The target is a hemerythrin domain-containing protein from Glacieibacterium frigidum.

Target sequence: MLKEDHRAVAALFKEFKDATPARQLAIARETSAMLKVHTRIEEEIFYPEIKARIEDDMVNEAVVEHASAKDLILQIDAMTGKEELFTASVTVLSELIDHHVREEEAEMFRQAKASGTDLDALGERMEARKAELEADKAFLTTGWLTPPKPR

Starting nanobody, numbered sequentially along the chain: DVQLVESGGGSVQAGGSLRLSCAASGRTSYLPLRAWFRQAPGKEREFVVAISLSGGRTSYADSVKGRFTISVDNAKDTVYLQMNSLKPEDTAVYYCAASAGDDPEEPEYAYWGLGTQVTVSS

Here is the predicted structure of the unmutated complex.
């Protein structure tokens, strides 16, 4: 599930570069919603389950990276797509996500597997939660108004 | 995975009425702008009407004002075009379109249906 979400978002960001303005705005909205669901599932289910079983700084860094991405998503969501900084903002978001994904897939997922975590049971919980969030129109459009928690 | 499917096209005599439907499916929550375009043989595609699902604002082409009405059934994610007082000039393939934008007056559209034929006989 998590890797599939990463690939789907990466494909949309790749398409963004050569897309028409109307398609660029659609990509921005679609990736915003996908990332809101993805980060919520990681923070609610995945990170709490693995935190005690892997190096502690990995989850903490991932949470901070989520906060940076969420702030930029909120800025992009407030745009109409005609703003001077729109394209740059989406590009920077794609770079933040690419960096975050590489770190998760290169090391965090490896340590989670090695830890003996029941990844099948965890995957089932995350898939159920994904379906709930994807059906929640309020979350997909306004649920992102909750600011990142200060630590 | 967004799909727009038009229906309700057909043949009618001048002065008649038709009602077109556009059912949307897939990830459509981020596509509040919906529109109808039409293309007659040998002509460029032209704007007919748009509606913002978020605020209900509409914009009609001058050629259809007073005769065509756009409406929405949010529960079915379906947009309707009621076409009254039809003229032979209204003969065209009618296309449904959707966009993530919110301005019905200056629309570029990312998603399109395959179209439905409307033929108005004199």
């Amino acid at each position: 599930m998590l890797k599939e979400d990463h690939r789907a978002v990466a494909a949309l960001f790749k398409e963004f570069k050569d897309a028409t303005p109307a398609r660029q705005l659609a990509i921005a909205r679609e990736t915003s919603a996908m990332l809101k669901v993805h980060t919520r599932i990681e923070e609610e289910i995945f990170y709490p389950e693995i935190k005690a079983r892997i190096e502690d700084d990995m989850v903490n860094e991932a949470v901070v990276e989520h906060a940076s991405a969420k702030d930029l998503i909120l800025q992009i969501d407030a745009m109409t797509g005609k703003e001077e900084l729109f394209t740059a903002s989406v590009t920077v978001l794609s770079e933040l996500i690419d960096h975050h994904v590489r770190e998760e897939e290169a090391e965090m997922f490896r340590q989670a597997k090695a830890s003996g975590t029941d990844l099948d049971a965890l995957g089932e919980r995350m898939e159920a939660r994904k379906a709930e969030l994807e059906a929640d129109k309020a979350f997909l459009t306004t649920g992102w108004l909750t600011p990142p928690k200060p630590r | 995975d967004v799909q727009l499917v038009e229906s309700g096209g057909g043949s009618v005599q001048a002065g008649g009425s038709l009602r077109l439907s556009c059912a949307a499916s897939g990830r459509t929550s981020y596509l509040p702008l919906r529109a109808w375009f039409r293309q007659a043989p040998g002509k460029e595609r032209e704007f007919v009407v748009a509606i913002s699902l978020s605020g209900g604002r509409t914009s009609y082409a001058d050629s259809v004002k007073g005769r065509f009405t756009i409406s929405v059934d949010n529960a079915k994610d379906t947009v309707y075009l009621q076409m009254n007082s039809l003229k032979p000039e209204d003969t065209a393939v009618y296309y449904c379109a959707a966009s993530a934008g919110d301005d019905p007056e200056e629309p570029e559209y990312a998603y399109w249906g395959l179209g439905t034929q409307v033929t108005v006989s004199s």

All structures and outcomes here come from a prediction model, and none has been tested experimentally.

## Mutant 1

Serine 29 to phenylalanine in CDR1, with proline 107 to glutamate in CDR3, is predicted to bind better. Ser29 only grazes the target's Leu140, whereas the ring packs against both Leu140 and Ala33, plausibly covering a hydrophobic patch. The binder's Tyr30 leaves Ala33 and gains a hydrogen bond to the target's Glu30. Position 107 makes no stable contact either way. Both mutations carry forward into the parent.

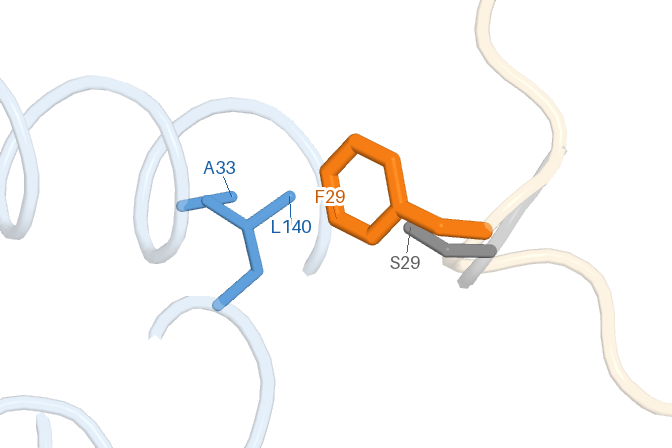
Serine 29 to phenylalanine beside Ala33 and Leu140, with the old side chain gray, the new one orange and target residues blue. Throughout, dashed lines are the polar contacts of just the one model drawn; the text goes by what most predictions agree on, which may be fewer bonds.

## Mutant 2

With phenylalanine 29 to leucine and tyrosine 30 to valine, predicted binding is weaker. Leu29 keeps the target's Leu140 but trades Ala33 for Lys137. Val30 still reaches the target's Arg29 but loses Ala26 and Glu30, hydrogen bond included, which seems the larger sacrifice.

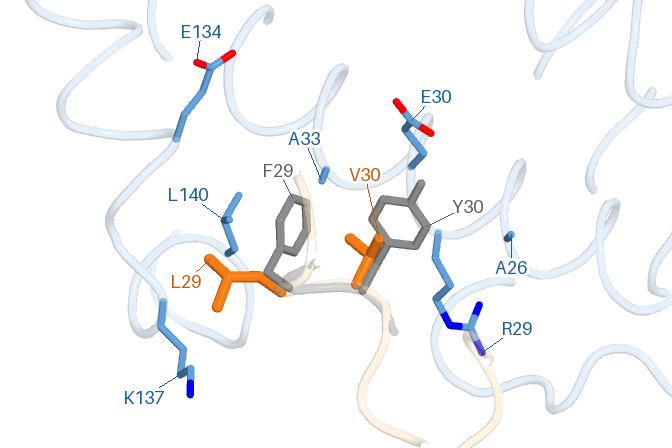
Phenylalanine 29 to leucine and tyrosine 30 to valine near the target's Arg29, Glu30 and Leu140.

## Mutant 3

Alanine 100 to glutamate, glutamate 106 to aspartate and tyrosine 109 to leucine make binding far less likely, by the model. No reliable pose emerges. In the parent, Ala100 sits against the target's Leu25 and Ala26, an awkward place for a carboxylate. Shortening Glu106 could also strain its salt bridge to the target's Lys82.

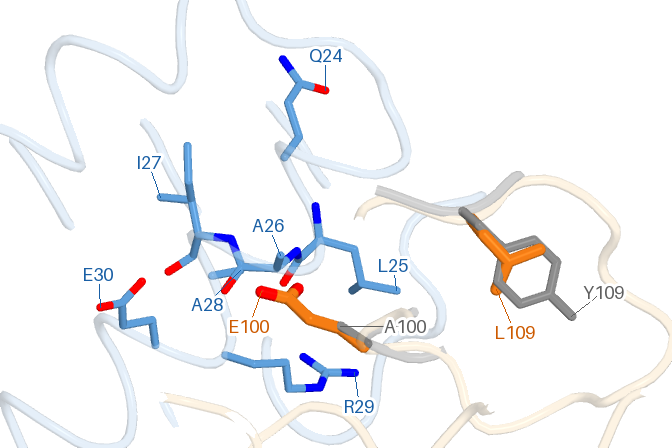
Alanine 100 to glutamate and tyrosine 109 to leucine, overlaid on the parent's pose near the target's Leu25 and Ala26.

## Mutant 4

Glutamate 106 to tyrosine with glutamate 108 to isoleucine underperforms badly in silico, and the pose becomes uncertain. Glu106 pairs with the target's Lys82 in the parent, while Glu108 brushes Pro21 and Ala22. Removing both acids may leave CDR3 poorly matched to that lysine.

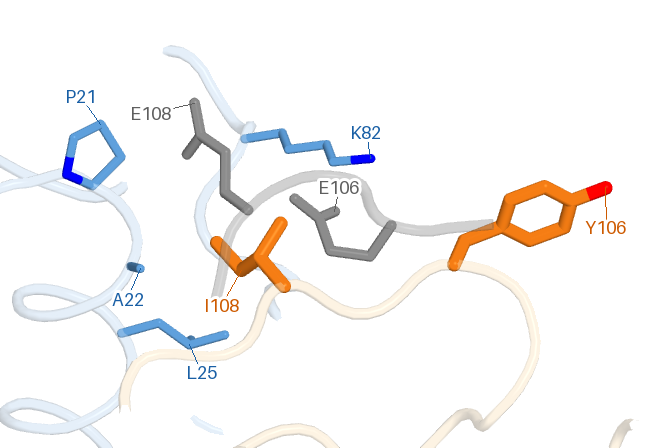
Glutamate 106 to tyrosine and glutamate 108 to isoleucine near the target's Ala22 and Lys82.

## Mutant 5

For arginine 27 to threonine, tyrosine 30 to arginine and tyrosine 111 to phenylalanine, the predicted effect is negative. The model cannot place this mutant confidently. Threonine cannot replace Arg27's salt bridge to the target's Glu30, Phe111 lacks the hydroxyl for bonding to the target's Arg23, and the new arginine would face the target's Arg29. Any of these could contribute.

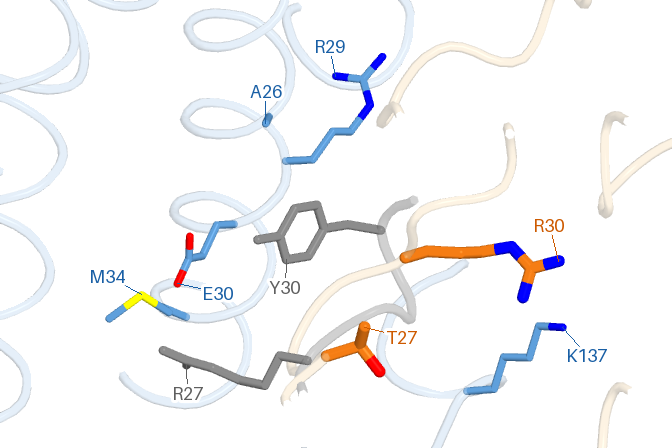
Arginine 27 to threonine and tyrosine 30 to arginine near the target's Arg29 and Glu30.

## Mutant 6

Tyrosine 30 to glutamate plus tyrosine 109 to isoleucine is predicted to bind much worse, with no dependable pose. Tyr109 only skims the target's Ala22, so suspicion falls more on position 30, where an acid replaces a well-packed ring beside the target's own Glu30.

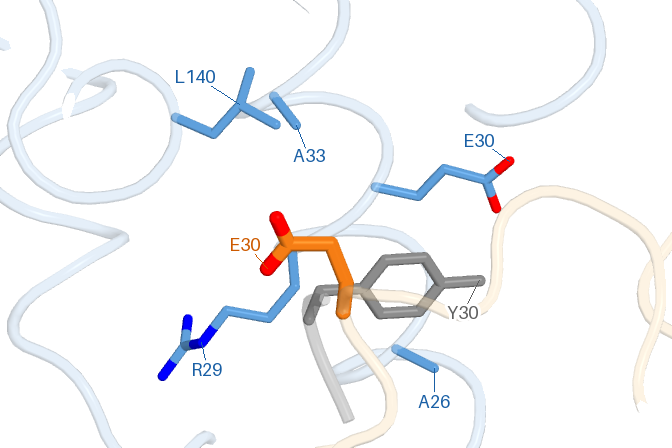
Tyrosine 30 to glutamate near the target's Ala26, Arg29 and Glu30.

## Mutant 7

Phenylalanine 29 to valine and glycine 101 to valine weaken predicted binding sharply, leaving the pose unresolved. The ring that covers the target's Ala33 and Leu140 is gone. Gly101 lies just against the target's Leu25, where a branched side chain could crowd the interface or distort CDR3.

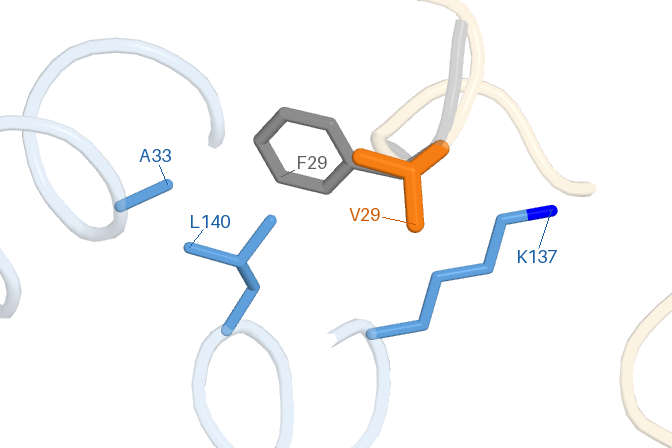
Phenylalanine 29 to valine, overlaid on the parent's pose beside the target's Ala33, Lys137 and Leu140.

## Mutant 8

Phenylalanine 29 to valine, now with glutamate 108 to glutamine and tyrosine 109 to phenylalanine, leaves predicted binding about unchanged. Val29 packs against the target's Lys137 and Leu140, and positions 108 and 109 stay peripheral. The binder's Asp103 takes over the Lys82 salt bridge from Glu106. Since Val29 is tolerated here, Val101 is the likelier problem in mutant 7. The parent stays.

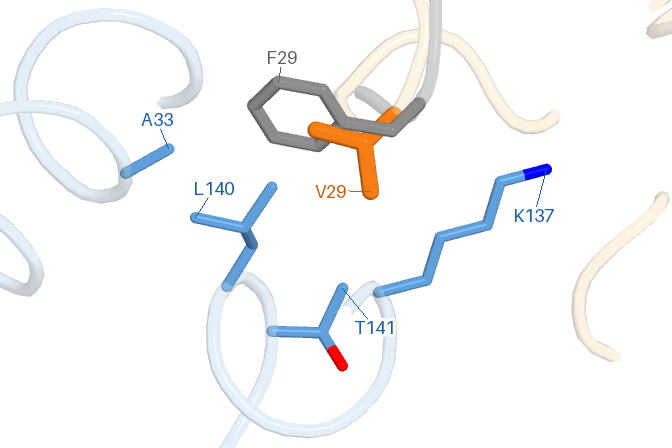
Phenylalanine 29 to valine near the target's Lys137 and Leu140.

## Mutant 9

Tyrosine 30 to glycine, glutamate 108 to aspartate and alanine 110 to glycine have a strongly negative predicted effect. There is no trustworthy pose. The glycines remove Tyr30's contacts with the target's Ala26, Arg29 and Glu30 and the Ala110 methyl that rests on Ala22, and they may also loosen both loops.

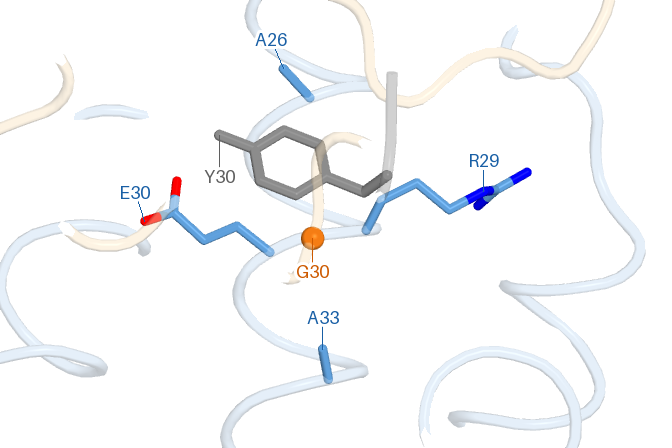
Tyrosine 30 to glycine near the target's Ala26, Arg29 and Glu30.

## Mutant 10

Proline 32 to glutamate, arginine 34 to methionine and proline 104 to leucine together outperform the parent in silico. None of these positions steadily touches the target, before or after, so the effect may come through loop shape. The binder's Asp1 now forms a salt bridge with the target's Arg23 and a backbone hydrogen bond with Glu30. Meanwhile Tyr111 loses its bond to Arg23, Glu106 its bridge to Lys82, and Ala100 its packing against Ala26. This becomes the parent.

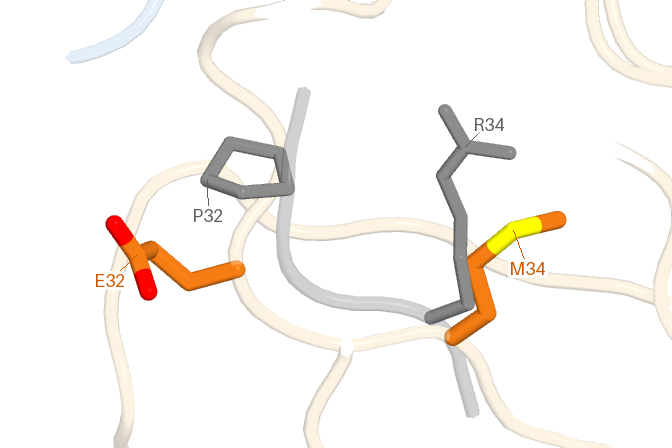
Proline 32 to glutamate and arginine 34 to methionine, with no target residue near enough to draw.

## Mutant 11

With serine 52 to glutamate in CDR2, glutamate 105 to glycine and tyrosine 109 to phenylalanine, the nanobody is more likely to bind, by the model. Positions 52 and 105 make no lasting contact, and Phe109 grazes the target's Ala22 as tyrosine did, so the contacts offer no explanation. All three mutations are kept.

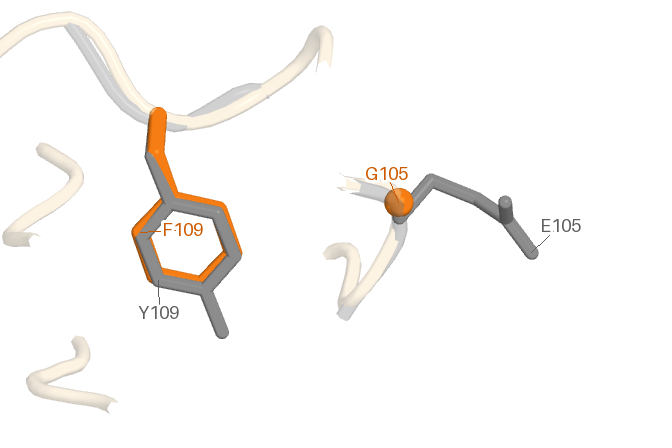
Glutamate 105 to glycine and tyrosine 109 to phenylalanine, with no target residue close enough to show.

## Mutant 12

Tyrosine 30 to phenylalanine, phenylalanine 109 to tryptophan and tyrosine 111 to phenylalanine give much weaker predicted binding. Phe30 still packs well but cannot hydrogen-bond to the target's Glu30. Trp109 stays marginal, and Phe111 keeps the target's Ala26. The binder's Glu108 also gives up the salt bridge it now makes with Lys82 in the parent, and packs against Ala22 instead. The lost polar contacts may matter most, though no mutation is isolated.

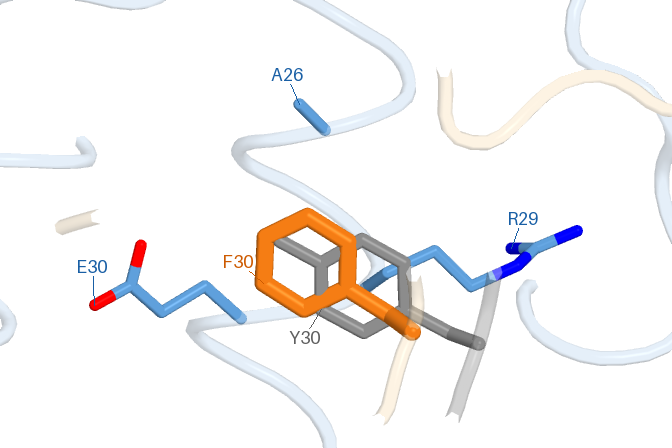
Tyrosine 30 to phenylalanine beside the target's Ala26, Arg29 and Glu30.

## Mutant 13

Phenylalanine 29 to glutamine, tyrosine 30 to glutamate and alanine 100 to valine fall far below the parent in silico, without a settled pose. Phe29 by now spans the target's Ala33, Lys137, Leu140 and Thr141, a surface that probably suits a polar amide poorly. An acid again faces the target's Glu30, and valine may crowd its Leu25.

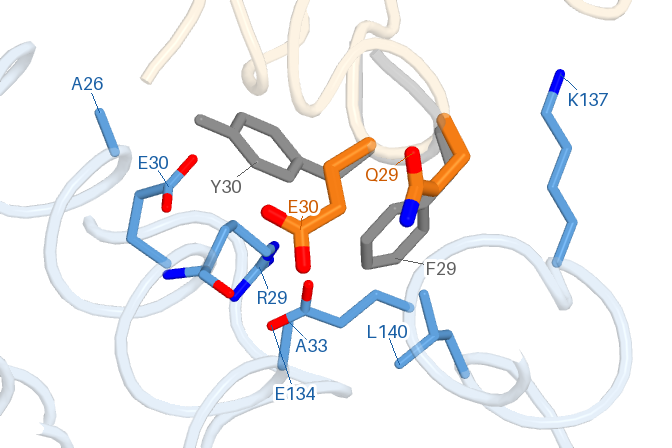
Phenylalanine 29 to glutamine and tyrosine 30 to glutamate, overlaid on the parent's pose near the target's Glu30, Ala33 and Leu140.

## Mutant 14

Tyrosine 30 to histidine, phenylalanine 109 to valine and tyrosine 111 to tryptophan are predicted to bind far worse. The pose is unreliable, but histidine may be too short to reproduce tyrosine's bond to the target's Glu30, and tryptophan too bulky against Ala26. Position 109 also loses its ring near Ala22.

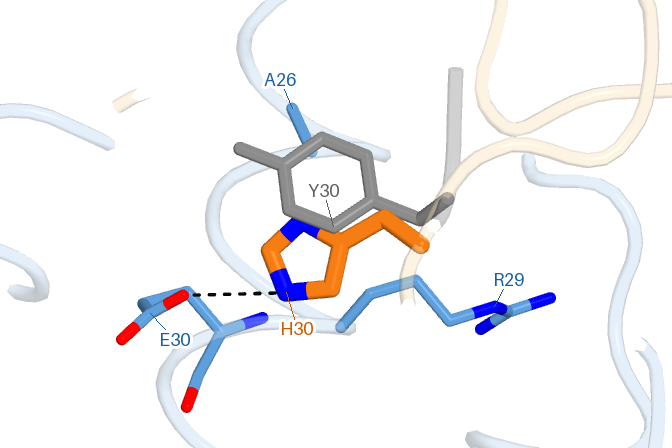
Tyrosine 30 to histidine near the target's Ala26, Arg29 and Glu30.

## Mutant 15

After arginine 27 to lysine and phenylalanine 109 to leucine, predicted binding drops steeply and no convincing pose remains. Arg27 packs against the target's Glu30 and Ala33 and forms a salt bridge with Glu30. Lysine keeps the charge but lacks the flat guanidinium group. Leu109 may also be responsible, since every mutant with an aliphatic residue there has fared badly.

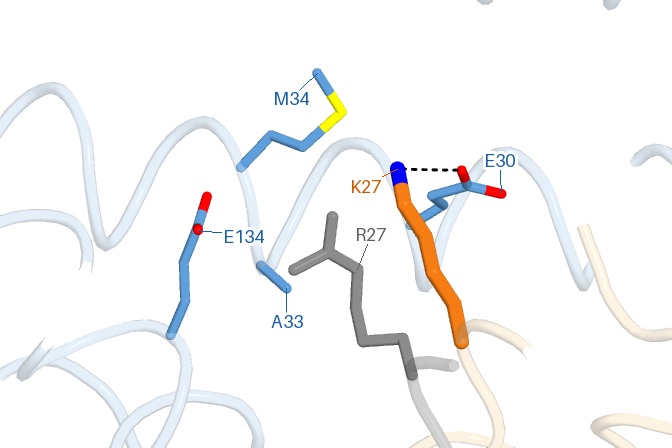
Arginine 27 to lysine near the target's Glu30 and Ala33.

## Mutant 16

Serine 54 to isoleucine and arginine 57 to serine in CDR2, with aspartate 102 to leucine in CDR3, make predicted binding stronger. None holds a steady contact with the target in either form, so the interface does not explain the gain. All three carry forward.

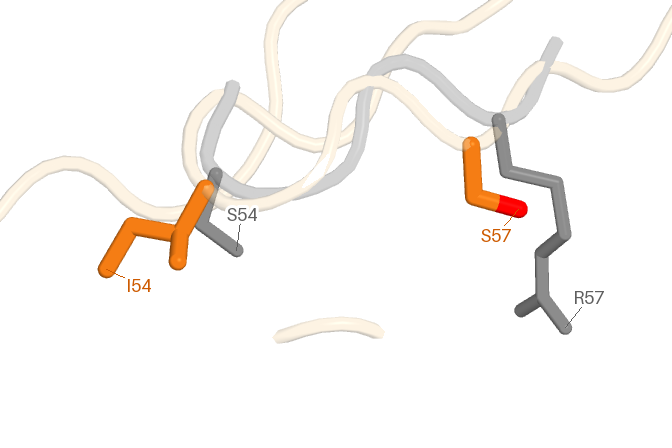
Serine 54 to isoleucine and arginine 57 to serine, with no target residue near enough to appear.

## The final design

Mutant 16, which includes the mutations of mutants 1, 10 and 11, is the best overall. It has a confidently modelled interface and is predicted to bind far better than the starting nanobody.

Final sequence: DVQLVESGGGSVQAGGSLRLSCAASGRTFYLELMAWFRQAPGKEREFVVAIELIGGSTSYADSVKGRFTISVDNAKDTVYLQMNSLKPEDTAVYYCAASAGLDLGEEEFAYWGLGTQVTVSS

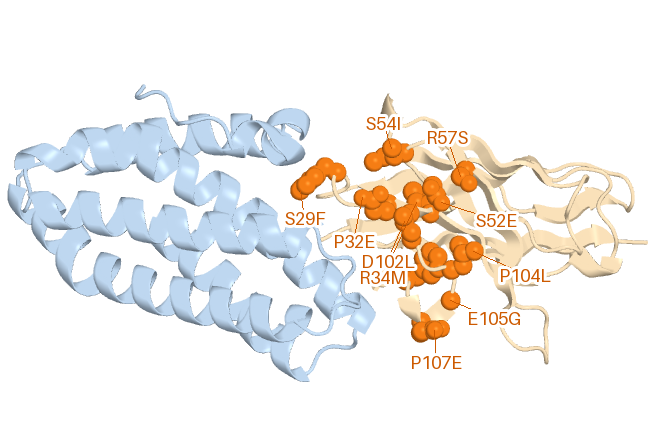
The final complex, with the target pale blue, the binder pale orange and side chains that differ from the start as orange spheres.

## What the target wants

In CDR1, the predictions favor Arg27 and Tyr30 converging on the target's Glu30, one by a salt bridge and the other by a hydrogen bond. Position 29 calls for a hydrophobic side chain against the target's Leu140, with phenylalanine retained and valine tolerated.

In CDR3, they favor small residues at 100, 101 and 110 along the target's Leu25 and Ala22, Tyr111 against Ala26, and an aromatic ring at 109. The target's Lys82 wants an acidic partner, though which one varies; Asp103 and Glu108 serve in the final design. The framework's Asp1 pairs with the target's Arg23, despite lying near the like-charged Glu30.

The predictions argue against replacing Tyr30 or Arg27, even conservatively, enlarging positions 100 and 101, or removing the acids at 106 and 108 together. Every mutant combines several mutations, so these preferences are inferences, and the later gains come from positions with little or no contact with the target.